Engineer: A lone tyrosine on a helix stands out in this site, beside strands bearing lysines and an arginine. The target is a DUF4387 domain-containing protein: MKAKKLGELAKTIRSKNAGVNKITFDIIFRDRATYEAVKLSRAITRASMAALYGIGQERISDFVEYDPGLAIKFTIFRRAPSGSAGDGDIFGAQQYAPLLDVPVMLRTTHP

The starting design is an 84-residue minibinder: SPSLSVEVVRRRGSDGEEYVVSFSLRLDDDGEVFEGSHRERIPAKDLRKELKEFLRFFFSDFDDEEYLEELYELVDNLKIKRRR

The predicted pose of the binder on its target:
């Protein structure tokens, strides 16, 4: 297996919040081969994203592998408004930043 | 009052030079904070296109086409003159 950083594999990593206690994340890939390889790696799951952000899985909602868009999307519920110490590590200039260094273990798939 | 941060970093990609674009947008509206950010690896030729797509993504929940059109005009007038 070979590890690559998600930030090097994804075309786009983006996030936004709706001003209430939700933050949405999109991870979009350039081609189907990369998208499928990342899905097969299981680097991006409800469980792994909860671990990455230091939160319980119940705070991850709307986890979707959106095949037509070559995208993986999920939402995190925040417990407190911005400025709270508990949410400071996912709040800031680049809420997606922890995603950049996620290791993706690439596998060989038999034809 | 809104604030917009744009960071563009040139780097070498597999098909020539590319940009890594980071947008951050923060909007305070009557005590409610809206934030969005975007990091994207793009070919240099596609910079304006991808900036417009980010703006559409951020403003998709706000339904403010007039403001979006103003931002598109700014993007269209961006000048990136560095040659390598």
């Amino acid at each position: 297996m070979k590890a690559k950083k998600l930030g090097e594999l994804a075309k786009t990593i983006r996030s936004k919040n709706a001003g209430v206690n939700k933050i949405t994340f999109d991870i979009i890939f350039r081609d189907r081969a990369t998208y499928e390889a990342v899905k097969l790696s299981r680097a991006i799951t409800r469980a792994s994203m909860a671990a990455l952000y230091g939160i319980g899985q119940e705070r991850i909602s709307d986890f979707v592998e959106y095949d037509p868009g070559l995208a993986i999307k999920f939402t995190i519920f925040r417990r407190a408004p911005s400025g709270s110490a508990g949410d400071g590590d996912i709040f800031g200039a680049q809420q997606y930043a922890p995603l950049l260094d996620v290791p993706v273990m690439l596998r060989t798939t038999h034809p | 009052s809104p604030s917009l941060s744009v960071e563009v970093v040139r780097r070498r990609g597999s098909d020539g030079e590319e940009y890594v674009v980071s947008f951050s947008l923060r909007l305070d509206d009557d005590g409610e904070v809206f934030e969005g950010s975007h990091r994207e690896r793009i070919p240099a030729k596609d910079l304006r296109k991808e900036l417009k797509e980010f703006l559409r993504f951020f403003f998709s929940d706000f339904d403010d086409e007039e403001y979006l059109e103003e931002l598109y005009e700014l993007v269209d007038n961006l000048k990136i003159k560095r040659r390598r």

Analyst: All structures and binding effects here are model predictions, not experimental findings. The starting design has no reliable pose on the target. Each variant is compared with the template, the best design so far.

Engineer: What does H38Q/F57Y do?

Analyst: It ranks better and becomes the template. A pose emerges, with Gln38 on the binder's third strand against target Thr12 and Arg14. Tyr57, on its first helix, lies over target Arg14, Ser15 and Lys16, with a backbone hydrogen bond to Lys16. Both new side chains plausibly suit this polar surface, though neither is tested alone.

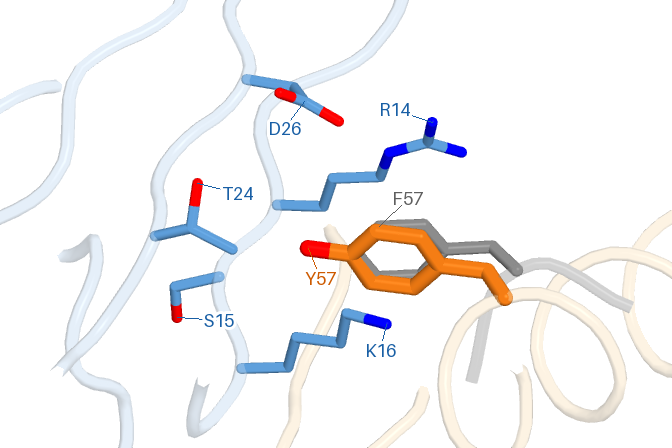
F57Y near target Arg14, Ser15 and Lys16, with the old side chain gray, the new one orange and target residues blue. Each close-up shows one of several predicted models, with close polar atoms joined by dashes; the text counts only contacts that most of the models share.

Engineer: And E32M/E40W/R41W, all on that strand?

Analyst: Predicted binding is greatly reduced, with no dependable pose. In the template, Glu32 touches target Val20, Glu40 rests on target Thr12, and Arg41 hydrogen-bonds to the backbone of target Glu8 and Lys11. Trading three charged side chains for large hydrophobic ones may be too much here.

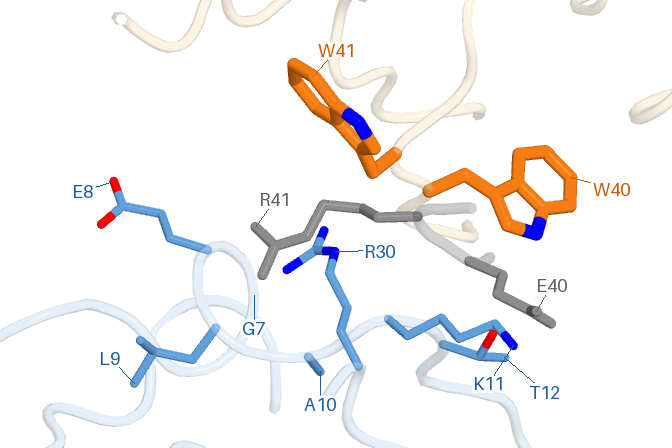
R41W and E40W near target Glu8, Lys11 and Thr12.

Engineer: How about R39E/Y57F/F58Y?

Analyst: It ranks far worse and loses the pose. Binder Arg39 normally reaches target Tyr96 and Leu100 and donates a hydrogen bond to the backbone of target Gly7, which glutamate cannot do. Binder position 57 also loses its hydroxyl, while Phe58 only grazes target Lys16. The blame cannot be divided.

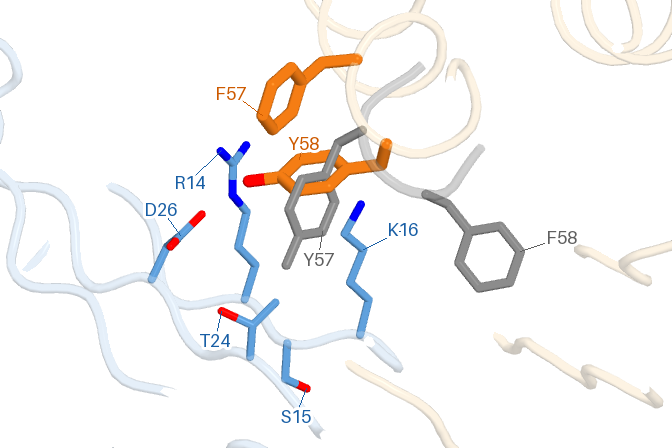
Y57F and F58Y laid onto the earlier pose, near target Arg14, Ser15 and Lys16.

Engineer: What about E32A/E40H?

Analyst: That is computed to be strongly unfavorable, leaving no reliable placement. The template's glutamates touch target Val20 and Thr12. Removing both acids may weaken attraction to this basic site.

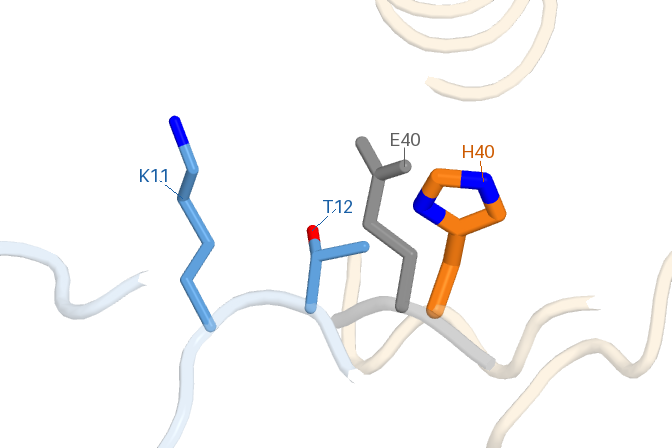
E40H near target Lys11 and Thr12.

Engineer: And E40Q/S60A/D61T?

Analyst: It is much less likely to bind, by the model, and has no settled pose. In a template loop, Ser60 hydrogen-bonds to target Lys16 and Asp61 forms a salt bridge with it. Losing both partners plausibly matters, though the binder's acid beside target Thr12 goes too.

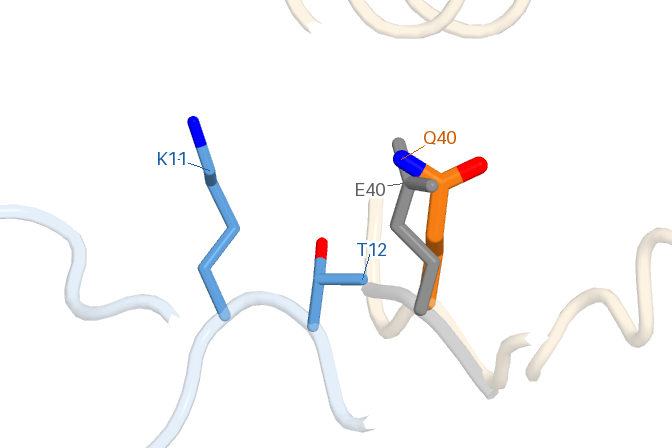
E40Q near target Lys11 and Thr12.

Engineer: What happens with Q38Y/F58Q?

Analyst: It ranks far worse, and the pose dissolves. Tyrosine may be too bulky where binder Gln38 fits against target Thr12 and Arg14. Binder Phe58 hardly meets the target, but replacing it could disturb the binder's own packing.

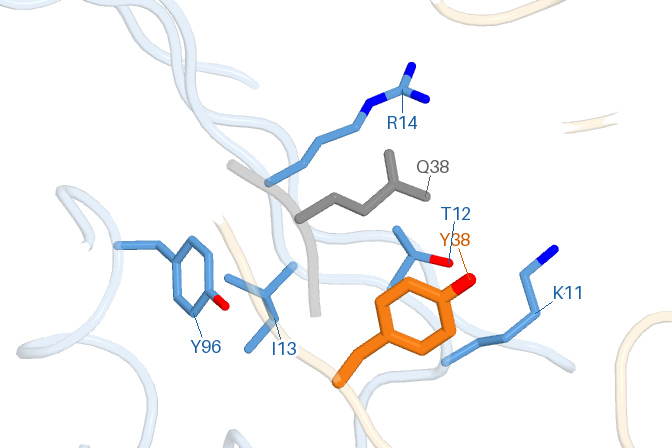
Q38Y laid onto the earlier pose, near target Thr12 and Arg14.

Engineer: How does R41M/S60E fare?

Analyst: It is predicted to bind more tightly, and both swaps carry forward. Binder Met41 gives up arginine's hydrogen bond to target Glu8 but still rests against it and keeps backbone pairing with target Lys11. Binder Glu60 turns serine's hydrogen bond with target Lys16 into a salt bridge. That charge pairing is a plausible contributor, though it is not isolated.

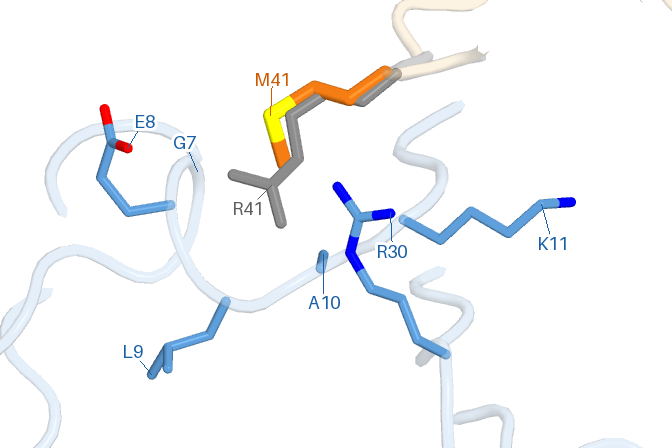
R41M near target Glu8, Lys11 and Arg30.

Engineer: What about L25V/L51A/N77R?

Analyst: Predicted binding is improved, making this the template. These positions lie on the binder's second strand and its two helices, with no lasting target contact before or after. The contacts do not explain the gain.

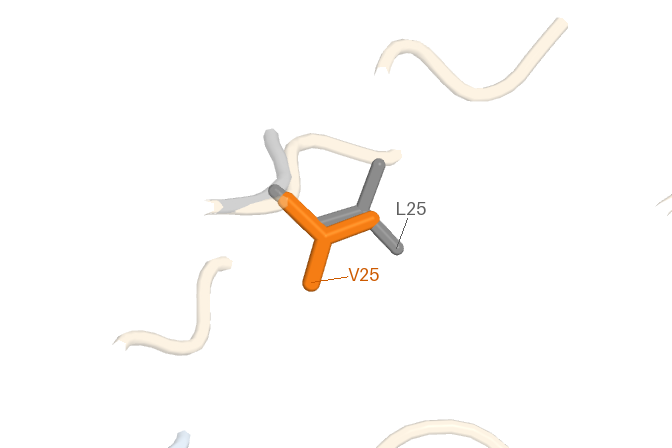
L25V, with no target residue close enough to be drawn.

Engineer: And E35L/E40H/E60A?

Analyst: It is computed to be highly unfavorable, with no trustworthy pose. In this template, Glu35 pairs with target Asn17 through its backbone, while Glu40 and Glu60 form salt bridges with target Lys11 and Lys16. Neither bridge is possible without the acid, which may explain the fall.

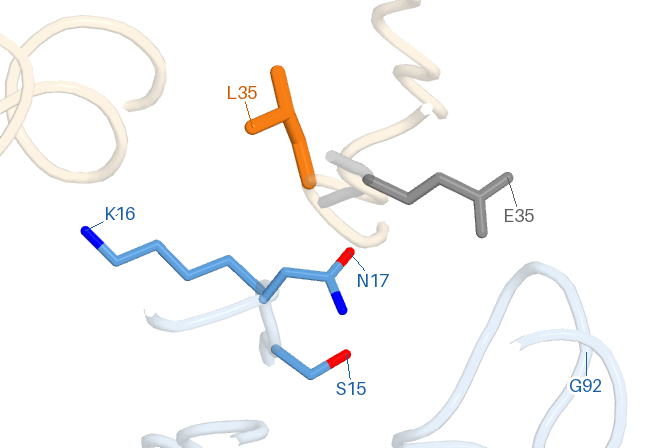
E35L laid onto the earlier pose, near target Lys16 and Asn17.

Engineer: What of E32V/E35K?

Analyst: It is predicted to bind much more weakly, and the pose is lost. The template's Glu32 touches target Val20, and its Glu35 pairs with target Asn17. Lysine could make the same backbone bonds, so the shift toward positive charge is a possible cause.

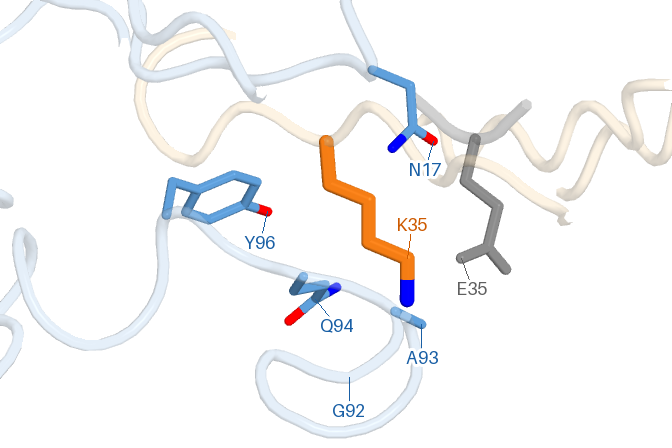
E35K laid onto the earlier pose, near target Asn17 and Ala93.

Engineer: How about S22T/L47I/R82V?

Analyst: It ranks better and becomes the template. On the binder's second strand, Ser22's hydrogen bond to target Gln94 gives way to Thr22 brushing Gln94 and Tyr96. The other swaps, in a helix and a loop, make no steady target contact. Elsewhere, binder Ser37 and Gln38 gain hydrogen bonds to target Tyr96 and Arg14 respectively, though binder Arg11 nears the like-charged target Arg30. The benefit may be indirect.

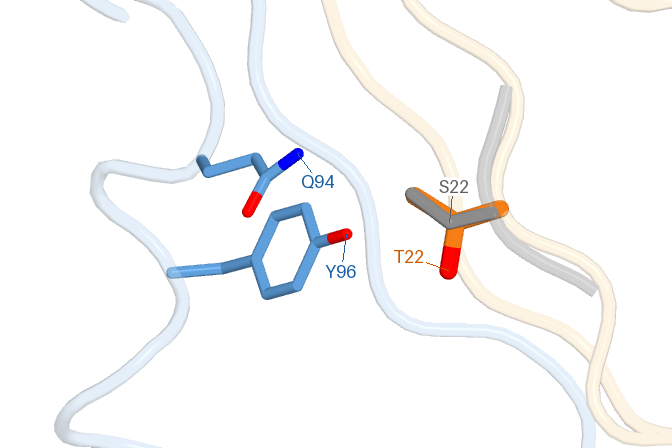
S22T near target Gln94 and Tyr96.

Engineer: And S37M/Y57Q?

Analyst: Predicted binding is sharply reduced. The pose shifts: binder Ser37 pairs with the backbone of target Ser15, but Met37 pairs with Ile13, lying against Tyr96 and Leu100 without serine's hydrogen bond to Tyr96. Binder Gln57 only skims target Arg14, losing tyrosine's hold on Lys16. Binder Glu60's salt bridge and Met41's backbone bond to target Arg30 also go. The strand appears to slip out of register.

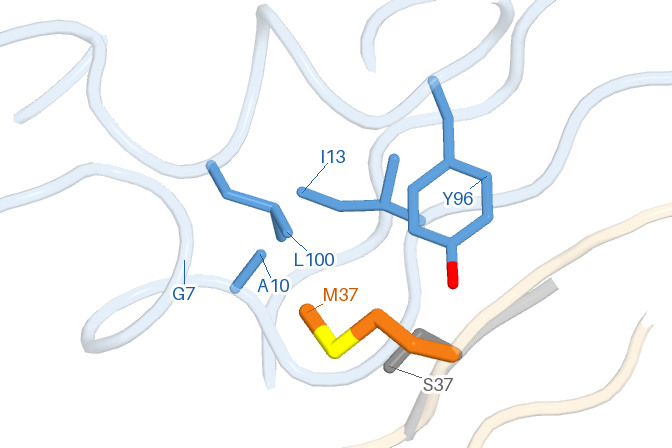
S37M near target Ile13, Tyr96 and Leu100, with the old binder laid onto the new pose.

Engineer: What does R11Y/E35Q do?

Analyst: It is less likely to bind, by the model. Tyr11, in a binder loop, removes the like-charge approach to target Arg30 but scarcely reaches target Glu8. Binder Gln35 keeps the backbone bonds to target Asn17 and loses contact with Ala93. Any relief of repulsion seems insufficient.

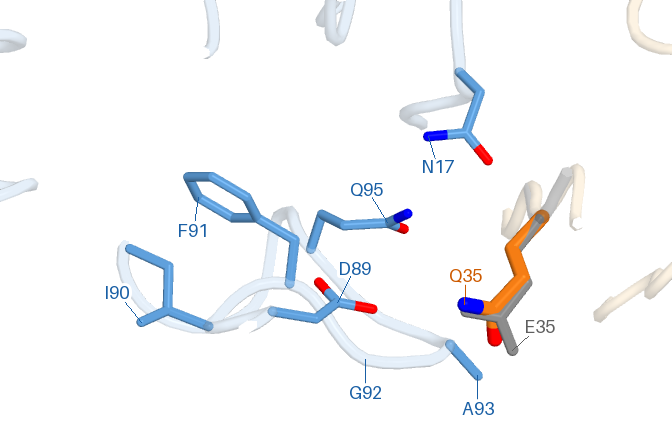
E35Q near target Asn17, Gly92 and Ala93.

Engineer: And E18G/R26L/Q38E?

Analyst: It ranks far worse. Glycine removes the salt bridge from the binder's loop residue Glu18 to target Arg30. Binder Glu38 still rests on target Thr12 and Arg14 but loses the hydrogen bond to Arg14, and binder Ser37 loses its bond to target Tyr96. Binder position 26 has no steady contact either way. Those polar losses may explain the drop, and an acid beside an arginine evidently guarantees no salt bridge.

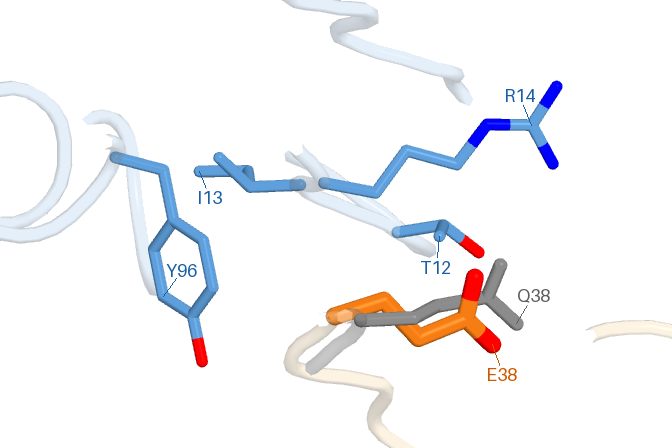
Q38E near target Thr12 and Arg14.

Engineer: What about F34N/E40W?

Analyst: It is predicted to bind more weakly. Phe34, on the binder's third strand, covers target Asn17 and Gly19, whereas asparagine just grazes Asn17. Binder Trp40 loses glutamate's hydrogen bond to target Thr12, and Met41 loses its bond to target Arg30. New contacts from binder Thr22, Phe54 and Tyr57 to target Gln94, Arg14 and Asp26, respectively, apparently fail to compensate.

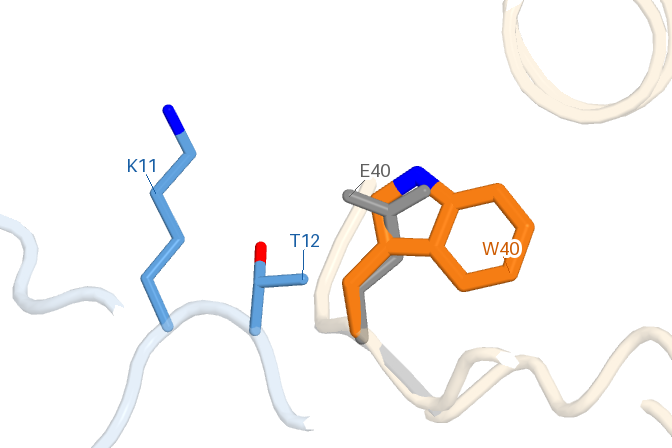
E40W near target Lys11 and Thr12.

Engineer: And R11F/E35D/R39V?

Analyst: That is computed to be very unfavorable, leaving no credible pose. Valine lacks binder Arg39's reach toward target Tyr96 and Leu100 and cannot make its side-chain bond to Gly7. The binder also shortens its acid near target Asn17 and loses its arginine near target Arg30, so no single swap can be blamed.

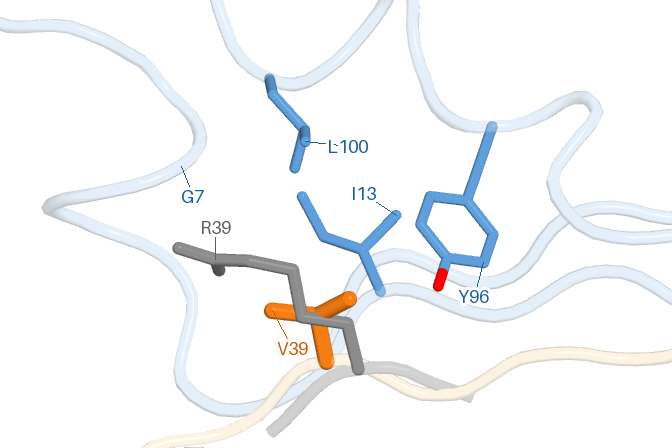
R39V laid onto the earlier pose, near target Gly7, Tyr96 and Leu100.

Engineer: Which design is best overall?

Analyst: The one carrying S22T/L25V/H38Q/R41M/L47I/L51A/F57Y/S60E/N77R/R82V. It ranks far better than the start, with a confidently predicted interface: SPSLSVEVVRRRGSDGEEYVVTFSVRLDDDGEVFEGSQREMIPAKDIRKEAKEFLRYFFEDFDDEEYLEELYELVDRLKIKVRR

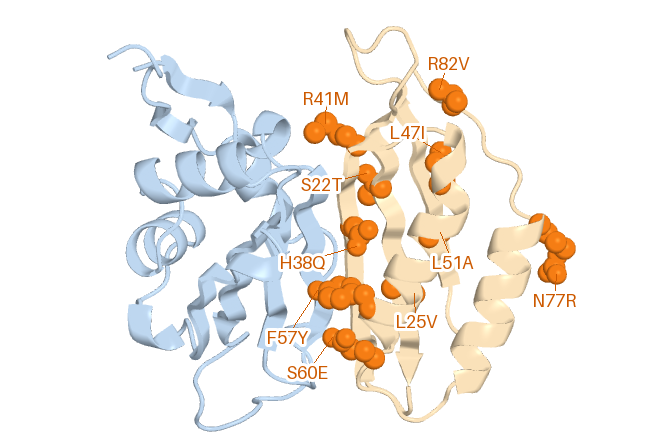
The final complex, target pale blue and binder pale orange, with side chains that differ from the start as orange spheres.

Engineer: So what does this target want from a binder?

Analyst: The predictions favor a strand that pairs backbone to backbone, with binder positions 35, 37, 39 and 41 meeting target Asn17, Ser15, Ile13 and Lys11. Along that strand, they favor aromatic Phe34 over target Gly19, small polar Ser37 by target Tyr96, neutral Gln38 by target Arg14, and long Arg39 reaching target Gly7 and Leu100. Methionine serves at 41, and glutamates at 32, 35 and 40.

Around it, they favor binder Tyr57 across target Arg14 and Lys16, with binder Glu60 and Glu18 pairing with target Lys16 and Arg30. Avoid stripping those acids, adding bulk at 37, 38 or 40, or shortening Arg39. Since every variant combines swaps, these preferences remain inferences about individual positions.